A phenylalanine sits in a helix of the target, a DUF3253 domain-containing protein from a Planctomycetota bacterium, with arginines and an aspartate as close neighbours. The binder is a nanobody of 112 residues, numbered sequentially along its chain rather than by an antibody scheme.

Target: MEHESASNNDIRDEIFRLLMGMKPGESICPSDVARGFGSKWRQLMTHVREVVTDMARDGAIEVTLRGELIDVEEVDLESIRGPLRIRLAQKPSDSH

Starting nanobody: EVQLVESGGGLVQAGGSLRLSCVASGITIDDSLLAWYRQPPGNERDWVATIFKDTIVYADSVKGRFTVSRDNAKNTLYLQMNSLEPEDTATYYCWDQTDGIWGQGTLVTVSS

In silico complex, binder last:
Amino acid sequence: MEHESASNNDIRDEIFRLLMGMKPGESICPSDVARGFGSKWRQLMTHVREVVTDMARDGAIEVTLRGELIDVEEVDLESIRGPLRIRLAQKPSDSH
Amino acid sequence: EVQLVESGGGLVQAGGSLRLSCVASGITIDDSLLAWYRQPPGNERDWVATIFKDTIVYADSVKGRFTVSRDNAKNTLYLQMNSLEPEDTATYYCWDQTDGIWGQGTLVTVSS
Repeated sequence: MEHESASNNDIRDEIFRLLMGMKPGESICPSDVARGFGSKWRQLMTHVREVVTDMARDGAIEVTLRGELIDVEEVDLESIRGPLRIRLAQKPSDSH
Repeated sequence: EVQLVESGGGLVQAGGSLRLSCVASGITIDDSLLAWYRQPPGNERDWVATIFKDTIVYADSVKGRFTVSRDNAKNTLYLQMNSLEPEDTATYYCWDQTDGIWGQGTLVTVSS
């Protein structure tokens, strides 16, 4: 069984699995996601960040730094120093 | 195209039970992160429960009273609501987190 190769869907599913075990508004870091795929998780970090970017772009999740939302269209997540966090999108209403 | 259609709402007395349905098209419900939310009159939507694959998580306010289940053959998500209280009065929505899609909602009114 191949454990070091992960598809976009596998990473998305792991993100959702981790986040649904949390209270609304609680968050994880990108490395928590990668660790779900085994001991060589560091090799997945670029792929994880790409999937995170796509999911945030689609409105499924939010990325924060020190509690402030990151606009993934304006900021490359690989360029950020500090503790990035991932959470389920907090605005599930029909506003606007 | 993803569509979610809720049904089963209505008027029920406190202590009663009601079962809501959310019929999905355009997705396979056992492969999606789905949730129930509710919007009490004049308030924001509140999270009720989330289901993904084998895992279901409930808000503390509904634990032990509400149960989520699904029927993959009908592509339908259910919310069984027991021991209903007037505070459960709300429009209940099915939410597809994966695609960012809401259903239109079904109204539940719990009378005292």

Every structure and every effect on binding here comes from computation, not experiment. Each mutant is made from and compared with the parent, the best design so far. The first parent is the starting nanobody, which the modelling cannot place reliably on the target.

## Mutant 1: positions 55 and 97

The changes are T to M at position 55, in CDR2, and Q to V at position 97, in CDR3. With the parent unplaced, neither old residue has known contacts. The predicted effect is that binding gets neither stronger nor weaker. The position of the mutant is also uncertain, so making both sites more hydrophobic seems insufficient to anchor it. The parent stays.

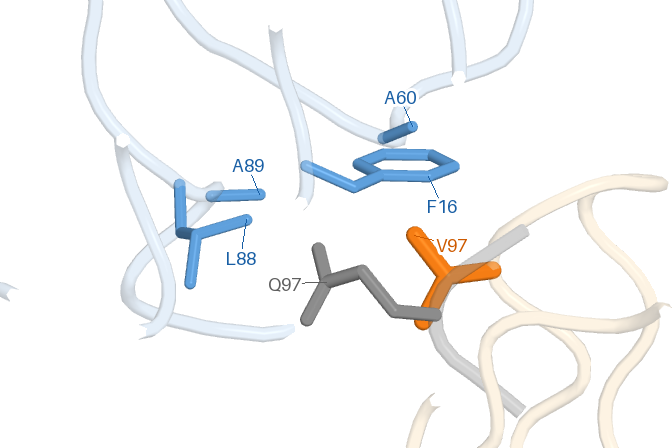
Q to V at position 97 near the target's F16, A60, L88 and A89, with the old side chain gray, the new one orange and target residues blue. Throughout, dashed lines are the polar contacts of just the one model drawn; the text follows the consensus of the predictions, so the two can differ.

## Mutant 2: positions 52 and 57

Consider F to M at position 52 with V to L at position 57, both in CDR2 and neither with an established partner. The pair is predicted to hurt binding. It trades a rigid ring for a flexible chain and lengthens an aliphatic residue, but no trustworthy pose shows which matters. Both changes are dropped.

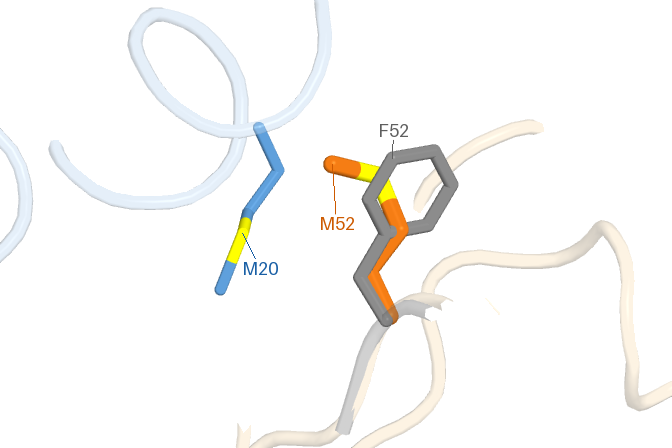
F to M at position 52 near the target's M20, with the parent laid onto the mutant's pose.

## Mutant 3: positions 31 and 33

In CDR1, D goes to N at position 31 and L to V at position 33. What the old residues touch is unknown. Compared with the parent, this mutant is predicted to reduce affinity. It loses a negative charge and some hydrophobic reach, but remains unplaced, so contacts offer no explanation. It is set aside.

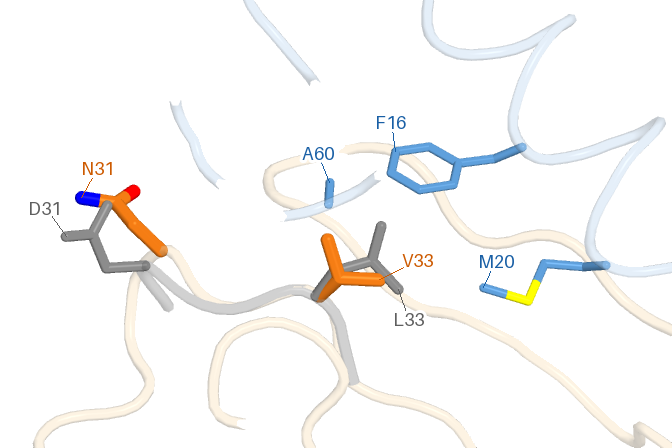
L to V at position 33 and D to N at position 31, with the parent overlaid on the mutant's pose, near the target's F16, M20 and A60.

## Mutant 4: position 52

The only change is F to N at position 52, where the ring has no dependable contacts. The expected effect is that binding gets weaker, and the change is not kept. Although the pose is still unresolved, a single change allows a cautious inference: this position may prefer a large nonpolar side chain to a small amide.

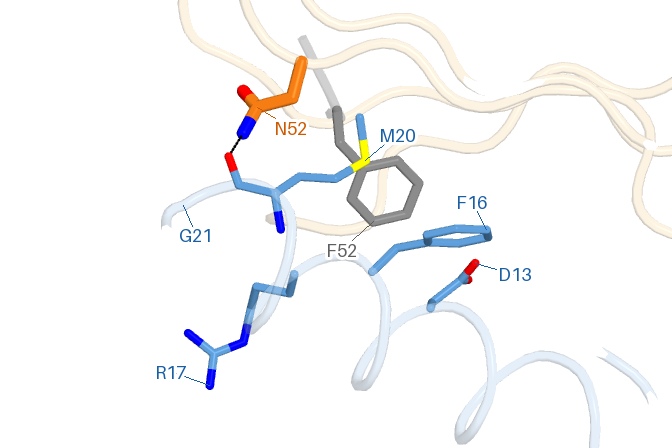
F to N at position 52 beside the target's D13, F16, R17 and M20.

## Mutant 5: positions 31 and 57

Take D to W at position 31 and V to H at position 57, again with no known contacts to lose. In the prediction, they hurt binding. Rings at both sites bring no definite docking arrangement, and the loss cannot be assigned to either. The parent is retained.

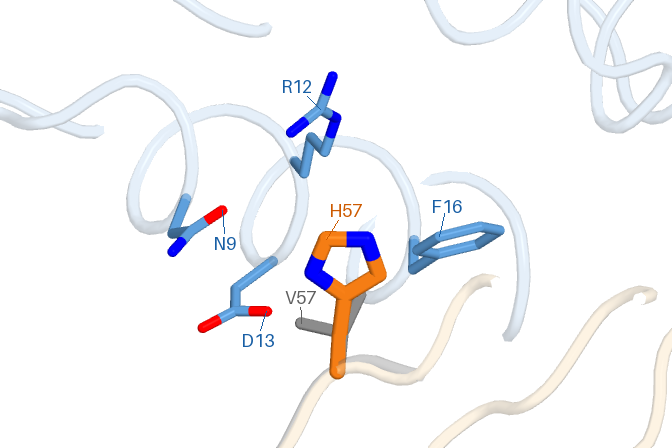
V to H at position 57, with the parent laid onto the mutant's pose, and the target's N9, R12, D13 and F16.

## Mutant 6: positions 33 and 53

This mutant combines L to I at position 33 and K to T at position 53, in CDR2. Neither old side chain can be located against the target. Relative to the parent, the combination is predicted to lower affinity and is discarded. Both newcomers branch close to the backbone, and a positive charge disappears, but the complex is too uncertain to supply a reason.

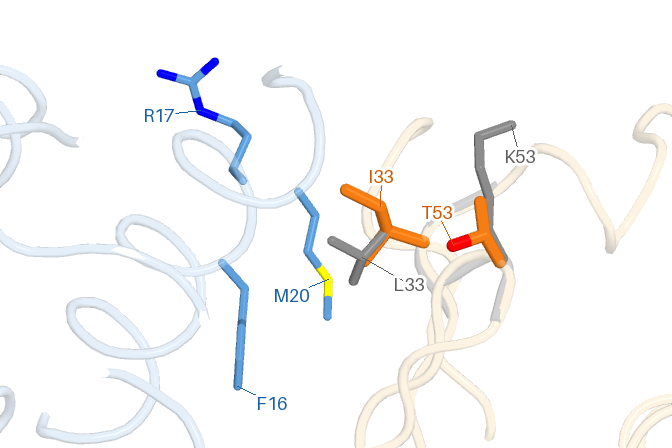
L to I at position 33 and K to T at position 53, with the parent overlaid on the mutant's pose, near the target's F16, R17 and M20.

## Mutant 7: positions 33 and 55

Here L becomes T at position 33 and T becomes A at position 55, both without assigned partners. The computed effect is that binding stays about the same, and the parent stands. The mutant is no easier to place, so this apparent tolerance says little about what a working interface would need.

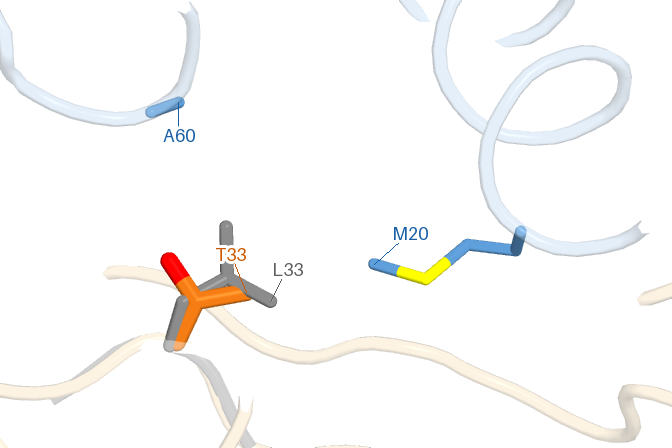
L to T at position 33 near the target's M20 and A60, with the parent laid onto the mutant's pose.

## Mutant 8: positions 55 and 98

Now for T to G at position 55 and T to S at position 98, in CDR3. Neither threonine has a known contact. These changes are modelled as hurting binding and are left behind. Removing branched side chains can loosen loops, though no reliable structure supports that explanation here.

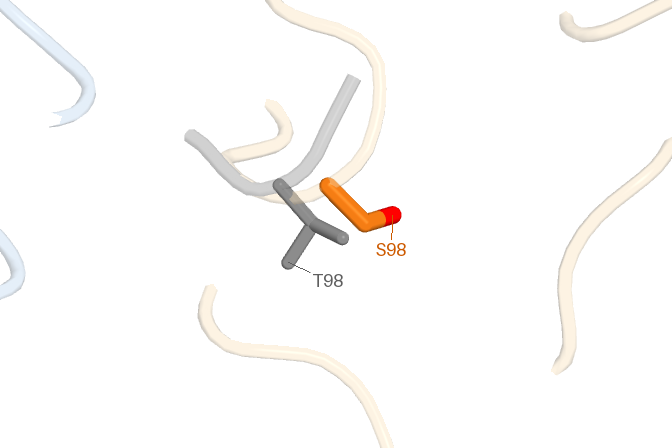
T to S at position 98, with the parent overlaid on the mutant's pose and no target residue close enough to draw.

## Mutant 9: positions 33 and 52

The changes are L to F at position 33 and F to K at position 52, whose surroundings in the parent are undefined. Against the parent, they are predicted to reduce affinity, and neither is kept. The pose remains doubtful. Every mutant so far lacking the ring at 52 has fared worse, although F33 could contribute here.

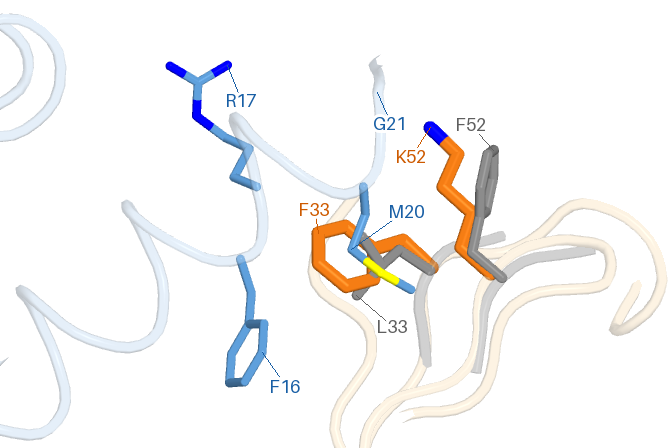
F to K at position 52 and L to F at position 33, with the parent laid onto the mutant's pose, near the target's F16, R17 and M20.

## Mutant 10: positions 51 and 56

Within CDR2, I goes to Y at position 51 and I to V at position 56. Neither isoleucine has an identifiable partner. The predicted effect is binding that is neither stronger nor weaker. One side chain grows and the other shrinks without settling the nanobody on the target, and the parent continues.

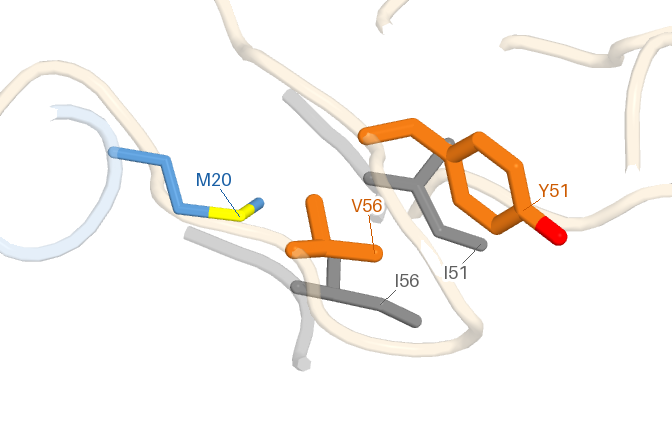
I to Y at position 51 and I to V at position 56, with the target's M20.

## Mutant 11: positions 57 and 97

Consider V to L at position 57 with Q to Y at position 97, neither old residue having defined contacts. Together they are predicted to help binding, and this mutant becomes the parent.

A credible pose now appears. The binder's L57 rests against the target's M20. Its Y97 lies against the target's F16, A60 and L88 and hydrogen-bonds to the backbone of A89. Tyrosine plausibly suits this spot because its ring covers nonpolar surface while its hydroxyl meets a polar backbone group. L57 did not settle the pose alongside M52 in mutant 2, but neither change is tested alone, so they share the credit.

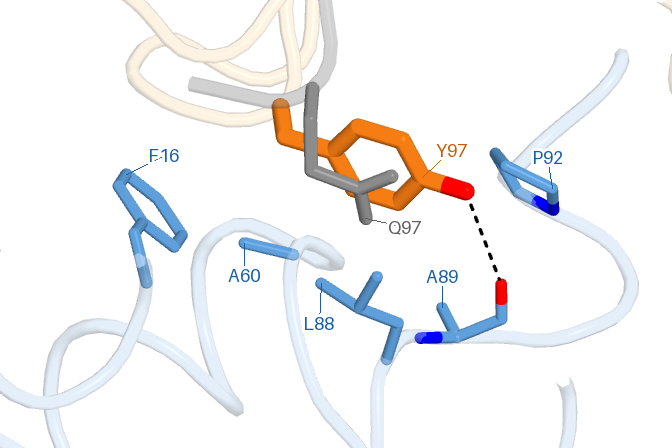
Q to Y at position 97 among the target's F16, A60, L88, A89 and P92.

## Mutant 12: position 97

Y to F at position 97 removes just the hydroxyl from the residue that touches the target's F16, A60 and L88 and bonds to the A89 backbone. Compared with the parent, it is predicted to reduce affinity. F97 keeps only its contact with L88. The hydrogen bond is gone, and it may also have held the ring against its other neighbours. Y97 stays.

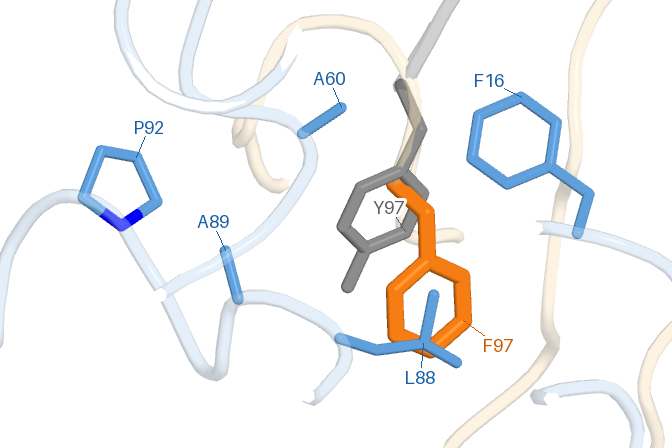
Y to F at position 97 with the target's F16, A60, L88, A89 and P92.

## Mutant 13: positions 53 and 97

The changes are K to P at position 53 and Y to H at position 97. K53 only grazes the target's D13, while Y97 has its hydrophobic contacts and its bond to A89. The expected effect is that binding gets much weaker, and the nanobody can no longer be placed. Histidine may be too short and polar to replace tyrosine, or proline may distort CDR2. The two cannot be separated, and both are dropped.

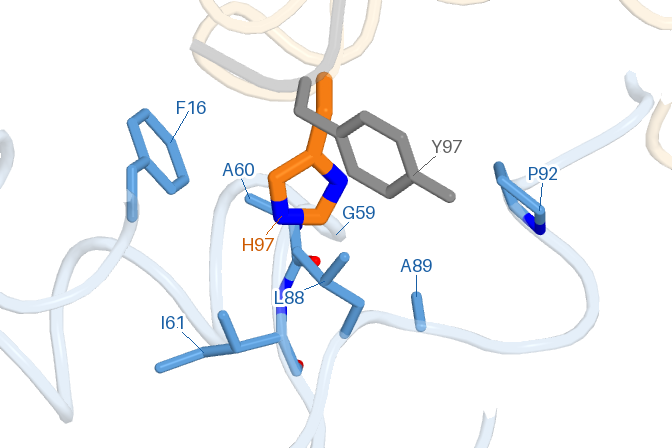
Y to H at position 97, with the mutant laid onto the parent's pose, near the target's F16, A60, L88 and A89.

## Mutant 14: position 100

Take G to I at position 100, in CDR3, where the glycine makes only glancing contact with the target's D58. The change is predicted to help binding greatly and is carried forward. I100 sits against the target's D58 and A60, and Y97 now also touches P92. A branched hydrophobic side chain probably covers surface that glycine leaves open, and it may stiffen the loop as well.

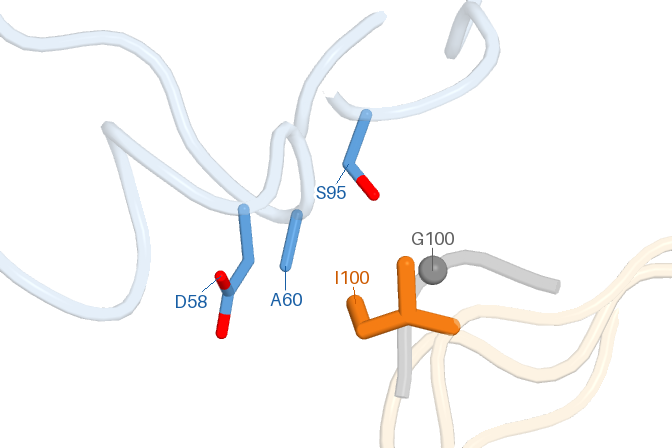
G to I at position 100 beside the target's D58, A60 and S95.

## Mutant 15: position 97

Y to P at position 97 replaces a residue that contacts the target's F16, A60, L88 and P92 and bonds to the A89 backbone. Relative to the parent, it is predicted to cut affinity sharply, and the pose becomes unreliable. Proline has neither the reach nor the hydroxyl of tyrosine, and it constrains the backbone. I100 apparently cannot compensate, and the parent stands.

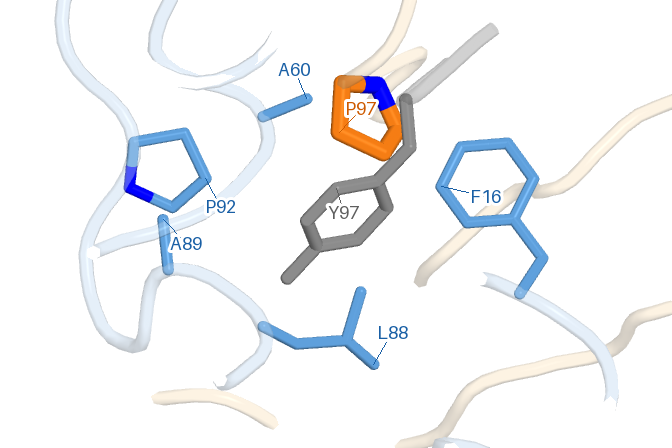
Y to P at position 97, with the mutant overlaid on the parent's pose, near the target's F16, A60, L88, A89 and P92.

## Mutant 16: position 97

Y to F at position 97 is made again, this time with I100 present. The tyrosine has the same nonpolar neighbours and the same bond to A89 as before mutant 15. The computed effect is that binding gets much weaker. F97 still touches the target's F16, A60, L88 and P92, and only the hydrogen bond is missing. This is the clearest sign that the hydroxyl itself matters, so tyrosine is kept.

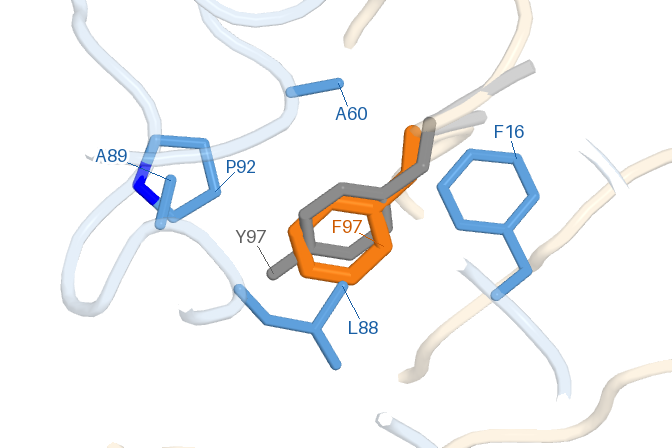
Y to F at position 97 in the I100 parent, among the target's F16, A60, L88, A89 and P92.

## Mutant 17: positions 52 and 98

Now for F to W at position 52 and T to V at position 98. F52 lies along the target's helix at D13, F16, R17 and M20, and T98 meets R12. The pair is predicted to help binding and becomes the parent.

W52 keeps D13, F16 and M20 but gives up R17, while V98 keeps R12 and gains F16. The broader ring may cover the helix better, and valine swaps threonine's hydroxyl for a methyl group next to an aromatic partner. Either or both could be responsible.

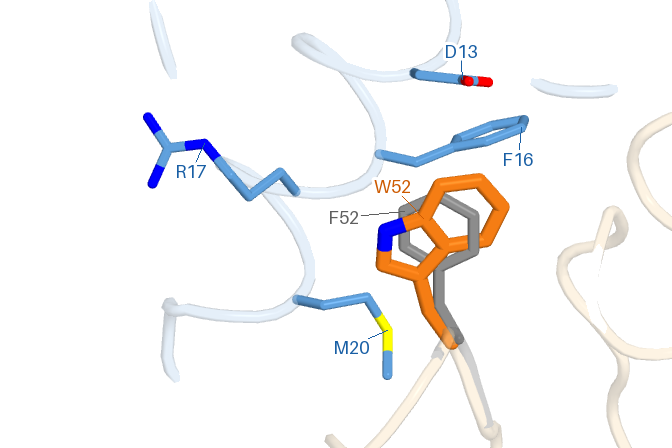
F to W at position 52 against the target's D13, F16, R17 and M20.

## Mutant 18: positions 31 and 56

The changes are D to N at position 31 and I to A at position 56. D31 just brushes the target's R12, and I56 scarcely reaches M20. Compared with the parent, the mutant is predicted to preserve affinity. N31 and A56 make the same faint contacts, suggesting that both positions lie at the rim, where charge and size matter little. The parent is retained.

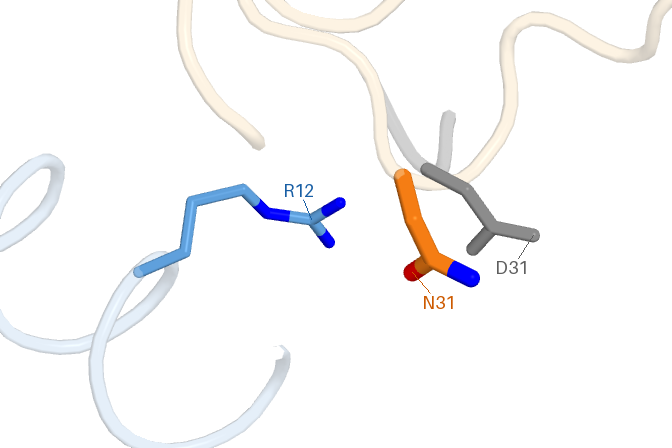
D to N at position 31 near the target's R12.

## The best design

Mutant 17 is the best overall, carrying W52, L57, Y97, V98 and I100. It has a well-defined modelled interface and is predicted to bind far better than the starting nanobody.

Final nanobody: EVQLVESGGGLVQAGGSLRLSCVASGITIDDSLLAWYRQPPGNERDWVATIWKDTILYADSVKGRFTVSRDNAKNTLYLQMNSLEPEDTATYYCWDYVDIIWGQGTLVTVSS

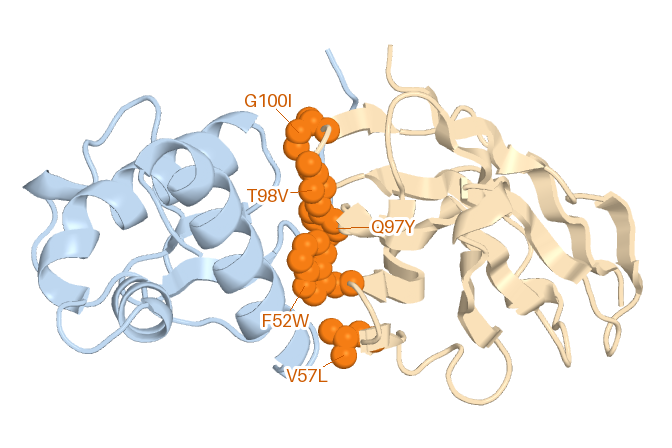
The final complex, with the target pale blue, the binder pale orange and the side chains that differ from the start as orange spheres.

## What this target wants

The predictions favor hydrophobic cover for the target's F16, M20, A60 and L88, together with a hydrogen bond to its A89 backbone. The best-supported choices are tyrosine at binder position 97, which supplies both a ring and that bond, and a substantial aliphatic side chain, isoleucine, at position 100 against D58 and A60.

Along the target's helix, they favor a large aromatic at binder position 52, valine at 98 by R12 and F16, and leucine at 57 on M20, though W52, V98 and L57 each arrived with another change. The binder's L33 touches F16, M20 and L88, and its T50 and T55 also meet M20.

The framework contributes in the model too, although it was never varied. The binder's E44 and D46 form salt bridges with the target's K91, and its R45 with D94. Its Y37 and W102 hydrogen-bond to the backbone of the target's Q90 and S93, respectively, and join W95 of CDR3 around the target's P92, while its W47 rests on P24.

The predictions argue against giving up the ring at binder position 52 or returning to glycine at 100. Above all, they disfavor replacing Y97, even with phenylalanine.